Designing an antibody against a DUF4926 domain-containing protein

This site asks a binder to cover exposed hydrophobic side chains on a set of β-strands while accommodating the acidic groups and backbone hydrogen-bonding sites around them. The target is a DUF4926 domain-containing protein from Verrucomicrobiota, possibly a single domain of it, and the binder is an antibody Fv.

Target sequence: MIEDLACVRLKRSIAPYPIPVGTTGAVVMVYDADPPGYEVEFFDNEGQTIQDPQTRQFTFTLMEEDLEVIP

Starting design: VH: QVQLVESGPALVKPTQTLTLTCSFSGFSLSFGLLGISWIRQPPGKALEWLALIFGNDVKAYSSSLKTRLTISKDTSKSQVVLTMTNMDPVDTATYYCARSLLLRYLRVLAMKLWGRGTLVTVSS VL: QPVLTQPPSASGTPGQRVTISCSGSSSNIRSNGVSWYQQVPGTAPKLLIYGNDKRASGVPDRFSGSKSATSASLAISGLQSEDEADYYCAALEDIVTAVLVFGGGTKLTVL

The two are predicted to dock like this:
């Protein structure tokens, strides 16, 4: 279980998300589901939020197995 | 486990320089949106944010106090240091450090994890 | 004068709904996300709400936040005696400089 405001890193590529493996982000919502889902804001090497150019979304829905918690 | 601990408590005379150290464990300041803030609270009064340093060494200071404040970090010791010059009795307060996360899309600086606080008394 | 203005006190009886306001400006509350902190006397502040309306983990769902224009509001429904505390709003004054400001605080009394 990952808490909101946790710092995370993407462990694997998730199509169609334009987020490279290893990209750092923060959990900004935890969905009350079984298993839980996570909404994540990712940032690029300059610290800017990554926006999907197709959907224009700023956050991405991921599962716990997709994420590594950065302590 | 994630933890922050402020140095002190301290007794400081007027005009002296205060140096406070925040020692943190269980995490590192290895990326540019994660930082440490200092916040103070005089007895019976409101919280006042003082300064912030990010993992990429970008710094921010309270507009009213910036000429008296210096914030720095020592990554090898997992420490952040606040220096405040020309202390006065009105600066008597509990001083906290807090882990701070900048969320640019939400446009918020969120401080979820705080130290226990340390009392600084400024008295002649 | 504090940059963010809160009423100095608020009160309610158990089970009631109480709201605490936070009034700011176009440079802070209108443009930036609002956070709310609870402080029980003698303890460090605890984050309740961030990003206007997002509840931090472990915070009961009877706490909620909202924002309209340059004002924000914290609502506590089903008021309980342990809710007696000081409450602070906070926001970035300017996202570019990353300067944070707190409200003056509201002491909530449960009667």
């Amino acid at each position: 279980m990952i808490e909101d405001l946790a710092c995370v890193r993407l462990k694997r590529s998730i199509a169609p998300y334009p987020i490279p493996v290893g990209t750092t982000g923060a959990v900004v919502m935890v969905y009350d589901a079984d298993p839980p889902g996570y909404e994540v804001e990712f940032f690029d090497n300059e610290g800017q939020t990554i926006q999907d150019p197709q959907t224009r979304q700023f956050t991405f829905t991921l599962m716990e197995e997709d994420l590594e918690v950065i302590p | 486990q994630v933890q922050l601990v402020e140095s002190g408590p301290a007794l400081v005379k007027p005009t002296q320089t205060l140096t406070l150290t925040c020692s943190f464990s269980g995490f590192s300041l290895s990326f540019g949106l994660l930082g440490i803030s200092w916040i103070r609270q005089p007895p019976g009064k409101a919280l006042e944010w003082l300064a912030l340093i990010f993992g990429n060494d970008v710094k921010a200071y309270s507009s009213s106090l910036k000429t008296r404040l210096t914030i720095s970090k020592d990554t090898s010791k997992s420490q952040v240091v606040l220096t405040m010059t020309n202390m006065d009795p009105v600066d008597t307060a509990t001083y906290y450090c807090a882990r701070s996360l900048l969320l640019r899309y939400l446009r918020v600086l969120a401080m979820k994890l705080w130290g226990r606080g340390t009392l600084v008394t400024v008295s002649s | 004068q504090p940059v963010l203005t809160q009423p100095p006190s608020a009160s309610g009886t158990p089970g009631q709904r109480v709201t605490i306001s936070c009034s700011g400006s176009s440079s802070n509350i209108r443009s930036n996300g609002v956070s709310w902190y609870q402080q029980v006397p003698g303890t460090a502040p605890k984050l309740l709400i961030y990003g206007n309306d997002k509840r931090a983990s472990g915070v009961p769902d009877r706490f909620s936040g909202s924002k309209s224009a340059t004002s924000a509001s914290l609502a506590i429904s089903g008021l309980q005696s342990e809710d007696e505390a000081d409450y602070y709003c906070a926001a970035l004054e300017d996202i570019v400089t990353a300067v944070l400001v707190f409200g003056g605080g509201t002491k909530l009394t449960v009667l």

All structures and binding effects here are computed, and none is measured by experiment. The prefixes H: and L: mark the binder's heavy and light chains, and unprefixed residues belong to the target. Numbering runs sequentially along each chain, without an antibody numbering scheme. Each step mutates the best design so far, and its mutations carry forward only where stated.

1. True or false: H:Leu103→Ile/H:Tyr105→Arg would boost affinity. In CDR-H3, H:Leu103 rests against Val28, while H:Tyr105 lies against Glu41, Thr49, Phe58 and Thr59 and hydrogen-bonds to Glu41 through its backbone. Prediction: false; computed affinity falls sharply. No reliable bound structure emerges. Losing the tyrosine's broad contact surface is a plausible cause, but this step cannot separate the two mutations.

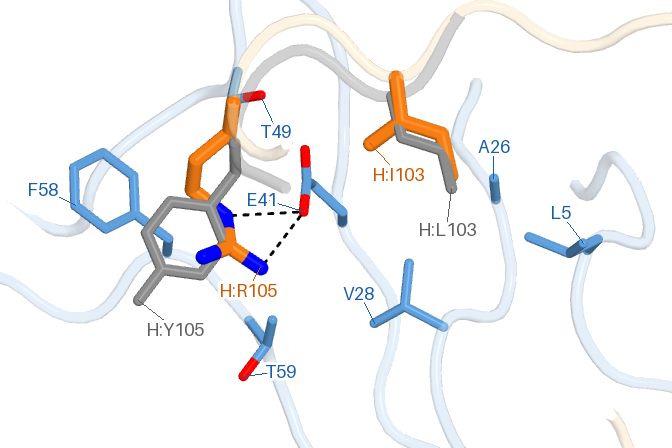
H:Leu103→Ile/H:Tyr105→Arg near Val28, Glu41, Thr49 and Phe58, with old side chains in gray, new ones in orange and target residues in blue. The close-ups each come from a single predicted structure, whose polar contacts are dashed; the discussion ignores those that don't recur across predictions.

2. Is H:Leu34→Pro/H:Arg99→Leu an upgrade? H:Leu34 in CDR-H1 grazes Cys7, and H:Arg99 in CDR-H3 only brushes Cys7, Ile70 and Pro71. Prediction: no, a downgrade. The complex cannot be modelled with confidence. Since both original residues make little contact, they may matter more for supporting their loops.

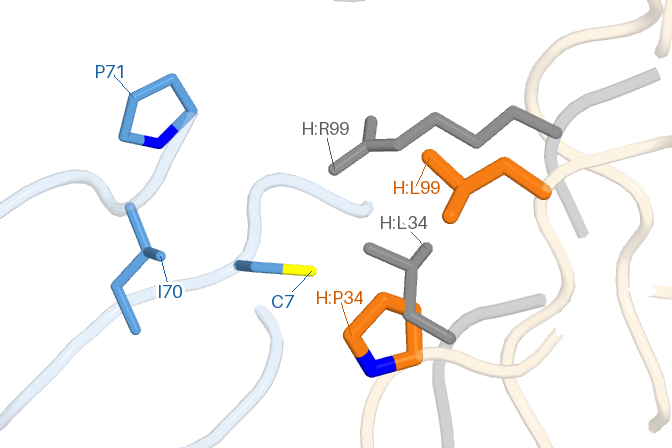
H:Leu34→Pro/H:Arg99→Leu beside Cys7, Ile70 and Pro71.

3. Say H:Ile36→Val goes into CDR-H1, at a position with no lasting target contact. Gain, loss, or no real change in binding? Prediction: no real change, and isoleucine stays. Valine does not engage the target either. H:Phe27 loses its contact with Pro71, apparently at little cost.

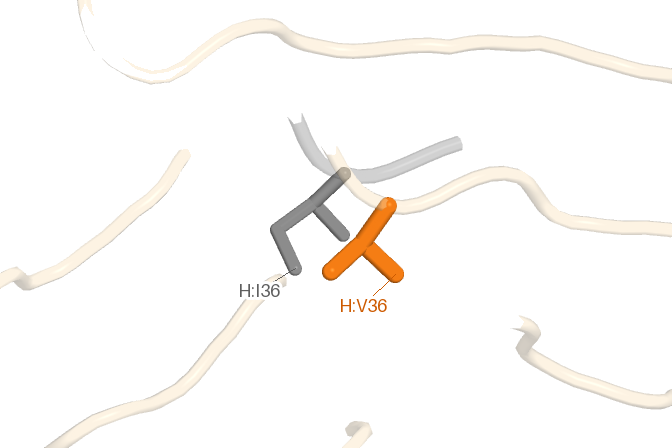
H:Ile36→Val, with no target residue near enough to draw.

4. Does H:Leu101→Val/L:Tyr50→Ile give better affinity than the best design so far? H:Leu101 in CDR-H3 sits against Leu5. The framework residue L:Tyr50 covers Asp4 and Leu5 and hydrogen-bonds to Asp4 and the Val28 backbone. Prediction: no, poorer affinity. Both replacements still reach Leu5, but isoleucine has no hydroxyl to make those bonds. H:Lys112 also loses its Leu5 contact and its bond to the Asp4 backbone. These losses may outweigh new hydrogen bonds from H:Ser28 to Pro71 and from H:Arg99 to Leu5.

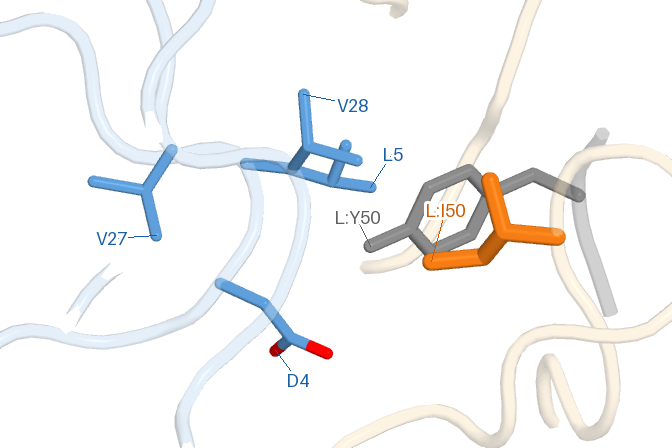
L:Tyr50→Ile with Asp4, Leu5, Val27 and Val28.

5. Does H:Tyr105→Leu improve, impair or maintain binding? The tyrosine spans Glu41, Thr49, Phe58 and Thr59. Prediction: it likely impairs binding. Leucine keeps the backbone hydrogen bond to Glu41, but its packing shrinks to Phe58, and H:Leu103 shifts from Val28 to Leu5. This suggests that hydrophobicity alone cannot replace the reach and flat face of the tyrosine ring.

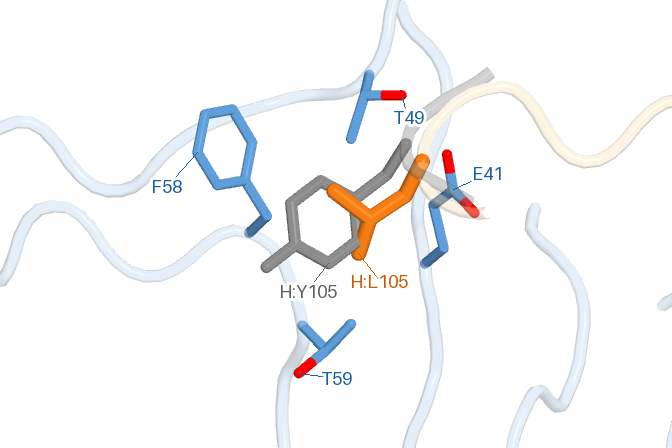
H:Tyr105→Leu among Glu41, Thr49, Phe58 and Thr59.

6. Does the H:Leu101→Glu variant outperform the best design so far? The leucine makes a nonpolar contact with Leu5. Prediction: no, it underperforms by a wide margin. There is no dependable model of the complex. A carboxylate probably pays heavily for shedding water beside a hydrophobic residue, and the acidic target may repel it as well.

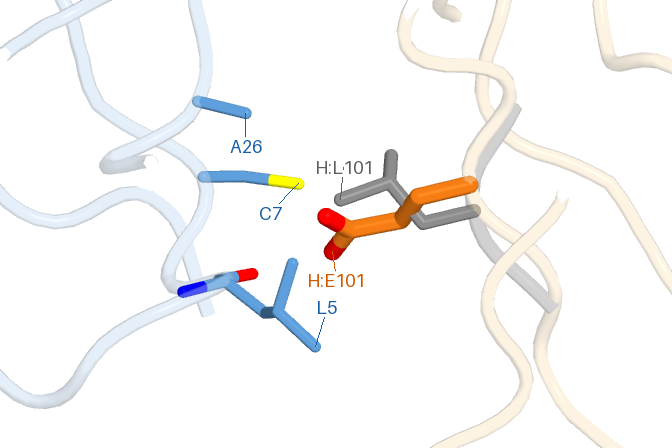
H:Leu101→Glu near Leu5, Cys7 and Ala26.

7. True or false: H:Leu34→Ile/H:Leu106→Tyr would raise affinity. H:Leu34 just reaches Cys7, and H:Leu106 in CDR-H3 leans on Val28. Prediction: false; expected affinity goes down. The binder's placement becomes uncertain, so contacts cannot explain the result. Altered branching in CDR-H1 or extra bulk beside Val28 could be responsible.

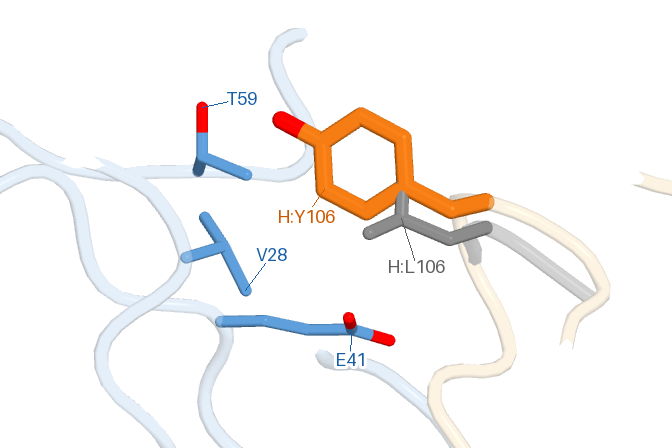
H:Leu106→Tyr with Val28, Glu41 and Thr59.

8. Is H:Gly26→Tyr/H:Leu101→Val an upgrade? H:Gly26 in CDR-H1 skims Pro71, and H:Leu101 contacts Leu5. Prediction: no, a downgrade. The modelling settles on no trustworthy arrangement. Glycine may allow a backbone shape that tyrosine resists, or the shorter valine may cover Leu5 less well. Step 4 shares this valine, but neither step tests it alone.

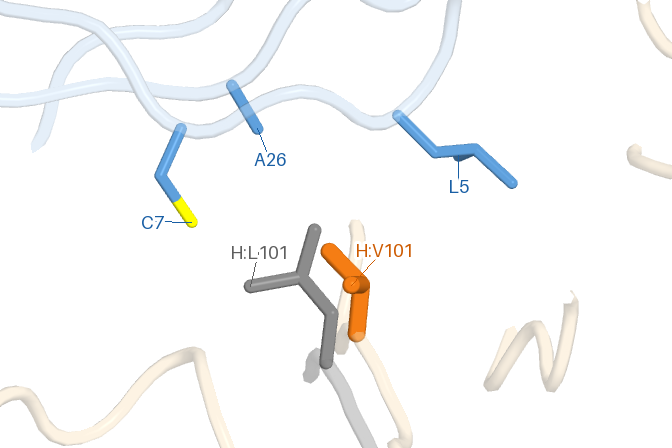
H:Leu101→Val beside Leu5, Cys7 and Ala26.

9. Say H:Leu33→Asn goes into CDR-H1, where the leucine rests on Phe43. Gain, loss, or no real change in binding? Prediction: a gain, and the mutation carries forward. Asparagine keeps the Phe43 contact, reaches Gly47 and hydrogen-bonds to its backbone. H:Leu103 also comes against Phe43. The amide probably helps by finding a polar partner without giving up the existing packing.

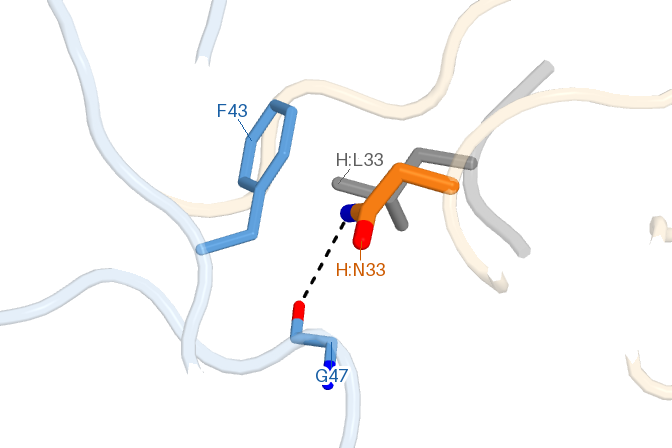
H:Leu33→Asn next to Phe43 and Gly47.

10. Does H:Gly32→Ala/H:Asn33→Phe give better affinity than the best design so far? H:Gly32 has no consistent contact, while H:Asn33 touches Phe43 and bonds to the Gly47 backbone. Prediction: yes, better affinity, and both mutations are kept. Alanine meets Glu46, and phenylalanine spreads across Thr24, Gly25 and Phe43. H:Phe31 shifts from Cys7 and Phe43 toward Ile70, and H:Leu103 leaves Glu41. Broader packing seems to repay the lost hydrogen bond, although neither mutation can take the credit alone.

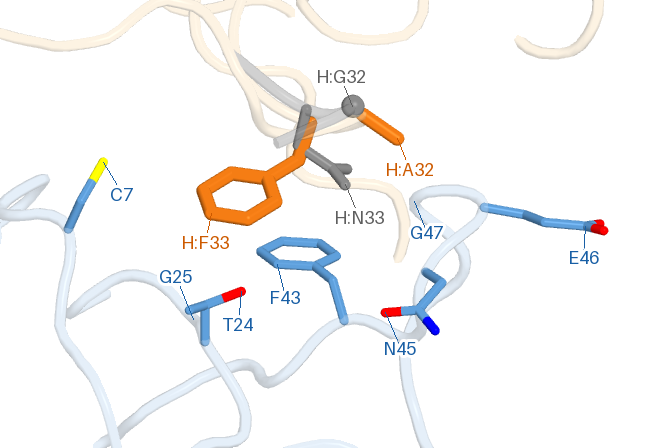
H:Gly32→Ala/H:Asn33→Phe with Thr24, Gly25, Phe43, Glu46 and Gly47.

11. Would you estimate that H:Ala32→Arg/H:Leu106→Asn improves, impairs or maintains binding? The alanine touches Glu46, and the leucine covers Val28. Prediction: it likely impairs binding severely. Arginine hydrogen-bonds to the Asn45 backbone and asparagine to Glu41, but the original packing at both positions disappears. Neighbours rearrange too, with H:Phe33 leaving Thr24 and H:Leu103 leaving Phe43. The new bonds must compete with water and probably cannot make up for the lost packing.

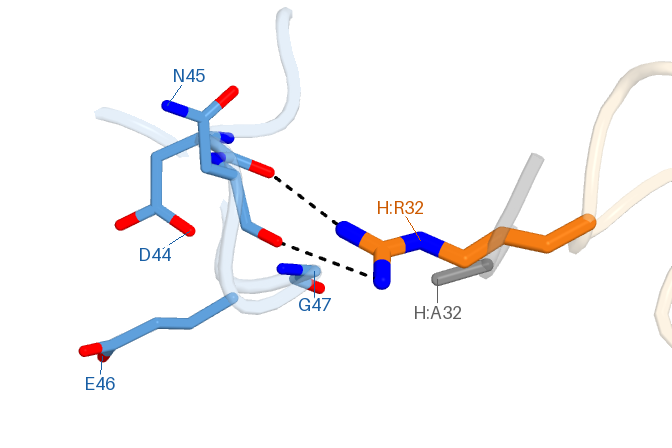
H:Ala32→Arg beside Asp44, Asn45, Glu46 and Gly47.

12. Does the L:Lys54→Arg variant outperform the best design so far? This CDR-L2 lysine makes only glancing contact with Val28. Prediction: no, they perform alike, and lysine stays. Arginine preserves the charge and adds a hydrogen bond to the Val28 backbone, which may be worth little more than the bond to water it replaces.

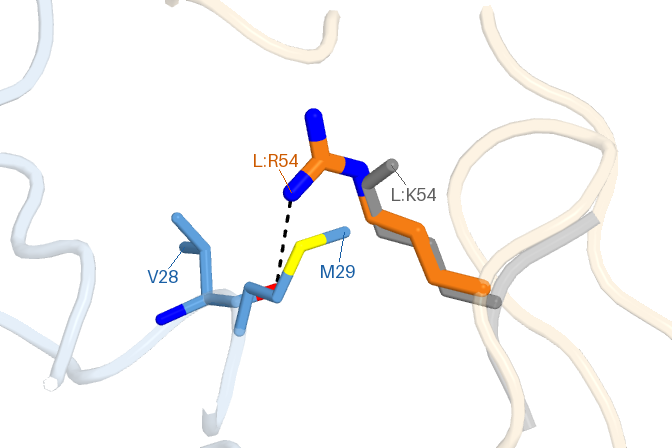
L:Lys54→Arg near Val28 and Met29.

13. True or false: H:Phe54→Leu/L:Ala56→Asn would boost affinity. H:Phe54 in CDR-H2 has no persistent target contact, and L:Ala56 in CDR-L2 grazes Asp4. Prediction: true; computed affinity goes up, and both mutations carry forward. Leucine remains unengaged, and asparagine only brushes Asp4 and Leu5, so direct contacts do not explain the gain. The effect may be indirect: H:Phe33 gains Cys7, L:Tyr50 settles against Val28, and L:Ser57 now bonds to the Asp4 backbone in place of a bond from its own backbone.

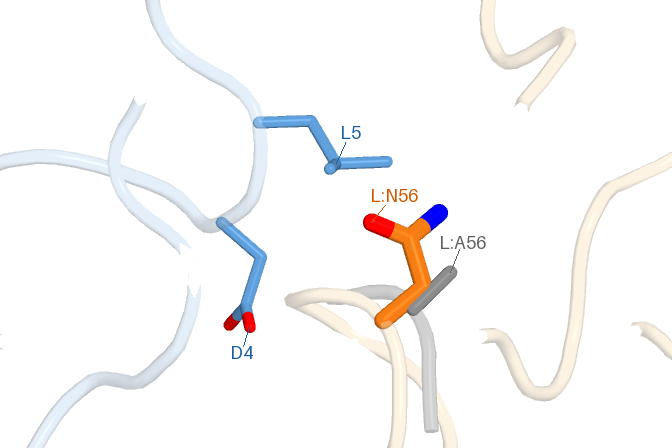
L:Ala56→Asn with Asp4 and Leu5.

14. Is H:Tyr105→Ser/H:Leu106→Tyr an upgrade? H:Tyr105 covers Glu41, Thr49, Phe58 and Thr59, its backbone now bonding to both Glu41 and Thr49, and H:Leu106 contacts Val28. Prediction: no, a large downgrade. Serine hydrogen-bonds to Glu41 through backbone and side chain, but loses the ring's packing and the Thr49 bond. The new tyrosine still meets Val28. Uncovering the Phe58 patch is a likely cost, in line with step 5, though H:Tyr106 may contribute.

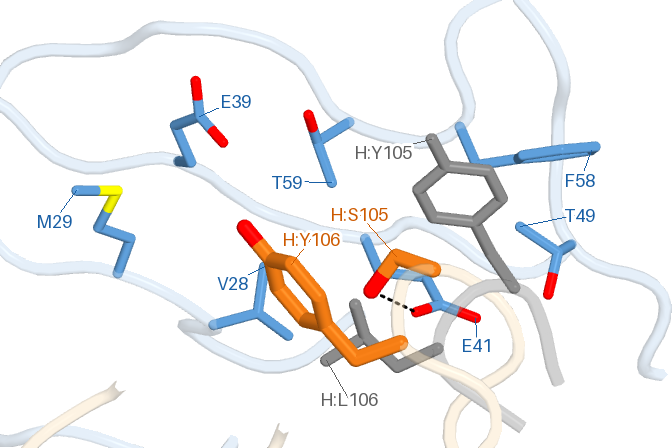
H:Tyr105→Ser/H:Leu106→Tyr among Val28, Glu41, Thr49, Phe58 and Thr59.

15. Say H:Tyr105→Arg is made alone, replacing the ring that lies across Glu41, Thr49, Phe58 and Thr59. Gain, loss, or no real change in binding? Prediction: a loss. Arginine retains the backbone bonds and much of the packing, but misses Thr59 and forms no salt bridge with Glu41. A flexible, charged chain appears to fit this surface less well than a rigid ring.

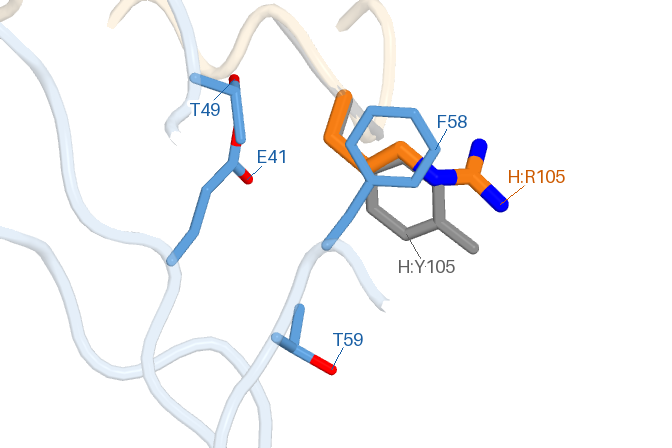
H:Tyr105→Arg with Glu41, Thr49, Phe58 and Thr59.

16. Does H:Leu103→Phe/L:Ser57→Pro give better affinity than the best design so far? H:Leu103 now rests on Phe43, while L:Ser57 in CDR-L2 touches Glu3 and hydrogen-bonds to the side chain and backbone of Asp4. Prediction: no, poorer affinity. Phenylalanine trades Phe43 for Leu5, Ala26, Val28 and Glu41. Proline touches Glu3 and Asp4 but cannot donate hydrogen bonds, and L:Tyr50 loses its packing against Asp4. Leaving Asp4 less well paired may outweigh the ring's wider contact, or the ring itself may fit poorly.

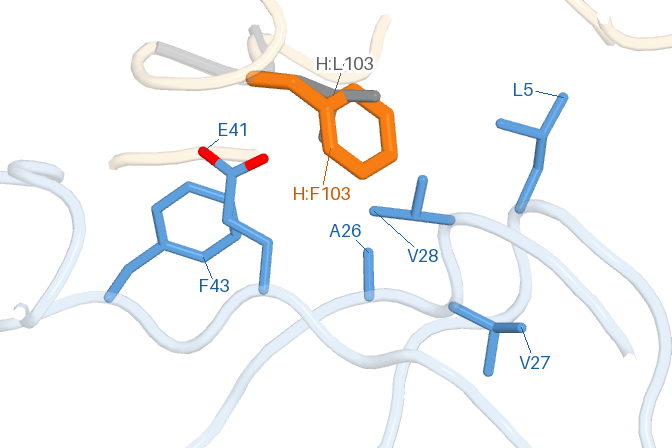
H:Leu103→Phe near Leu5, Ala26, Val28, Glu41 and Phe43.

The best design overall comes from step 13 and is predicted to bind far better than the start, with a confidently modelled interface. Its net mutations are H:Gly32→Ala/H:Leu33→Phe/H:Phe54→Leu/L:Ala56→Asn.

Final design: VH: QVQLVESGPALVKPTQTLTLTCSFSGFSLSFAFLGISWIRQPPGKALEWLALILGNDVKAYSSSLKTRLTISKDTSKSQVVLTMTNMDPVDTATYYCARSLLLRYLRVLAMKLWGRGTLVTVSS VL: QPVLTQPPSASGTPGQRVTISCSGSSSNIRSNGVSWYQQVPGTAPKLLIYGNDKRNSGVPDRFSGSKSATSASLAISGLQSEDEADYYCAALEDIVTAVLVFGGGTKLTVL

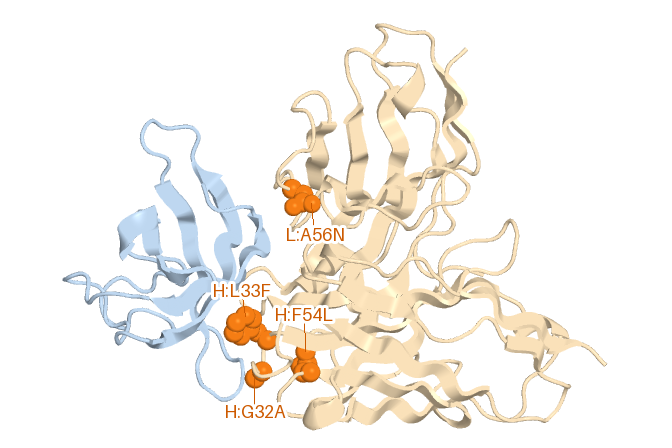
The whole final complex, with the target in pale blue, the binder in pale orange and side chains that differ from the start as orange spheres.

The predictions favor a binder whose CDR-H3 lays nonpolar side chains over the target's strands: H:Leu101 and H:Ala110 on Leu5, H:Leu103 on Phe43, and H:Leu106 on Val28. The backbones of H:Arg104 and H:Tyr105 bond to Glu41, and the tyrosine is preferred to leucine or arginine across Thr49, Phe58 and Thr59. In CDR-H1, asparagine is favored over leucine at H:33, and the pairing of a small H:Ala32 with an aromatic H:Phe33 is favored further, covering Glu46 and the patch around Thr24 and Phe43.

At the acidic N-terminus, the predictions favor a positive charge and hydrogen-bond donors: H:Lys112 forms a salt bridge with Glu3, while L:Tyr50 and L:Ser57 bond to Asp4. They argue most directly against a negative charge at H:101 and against giving up the ring at H:105. Less directly, through paired mutations, they discourage removing the hydroxyls around Asp4 or trading nonpolar cover of Val28 for a new hydrogen bond.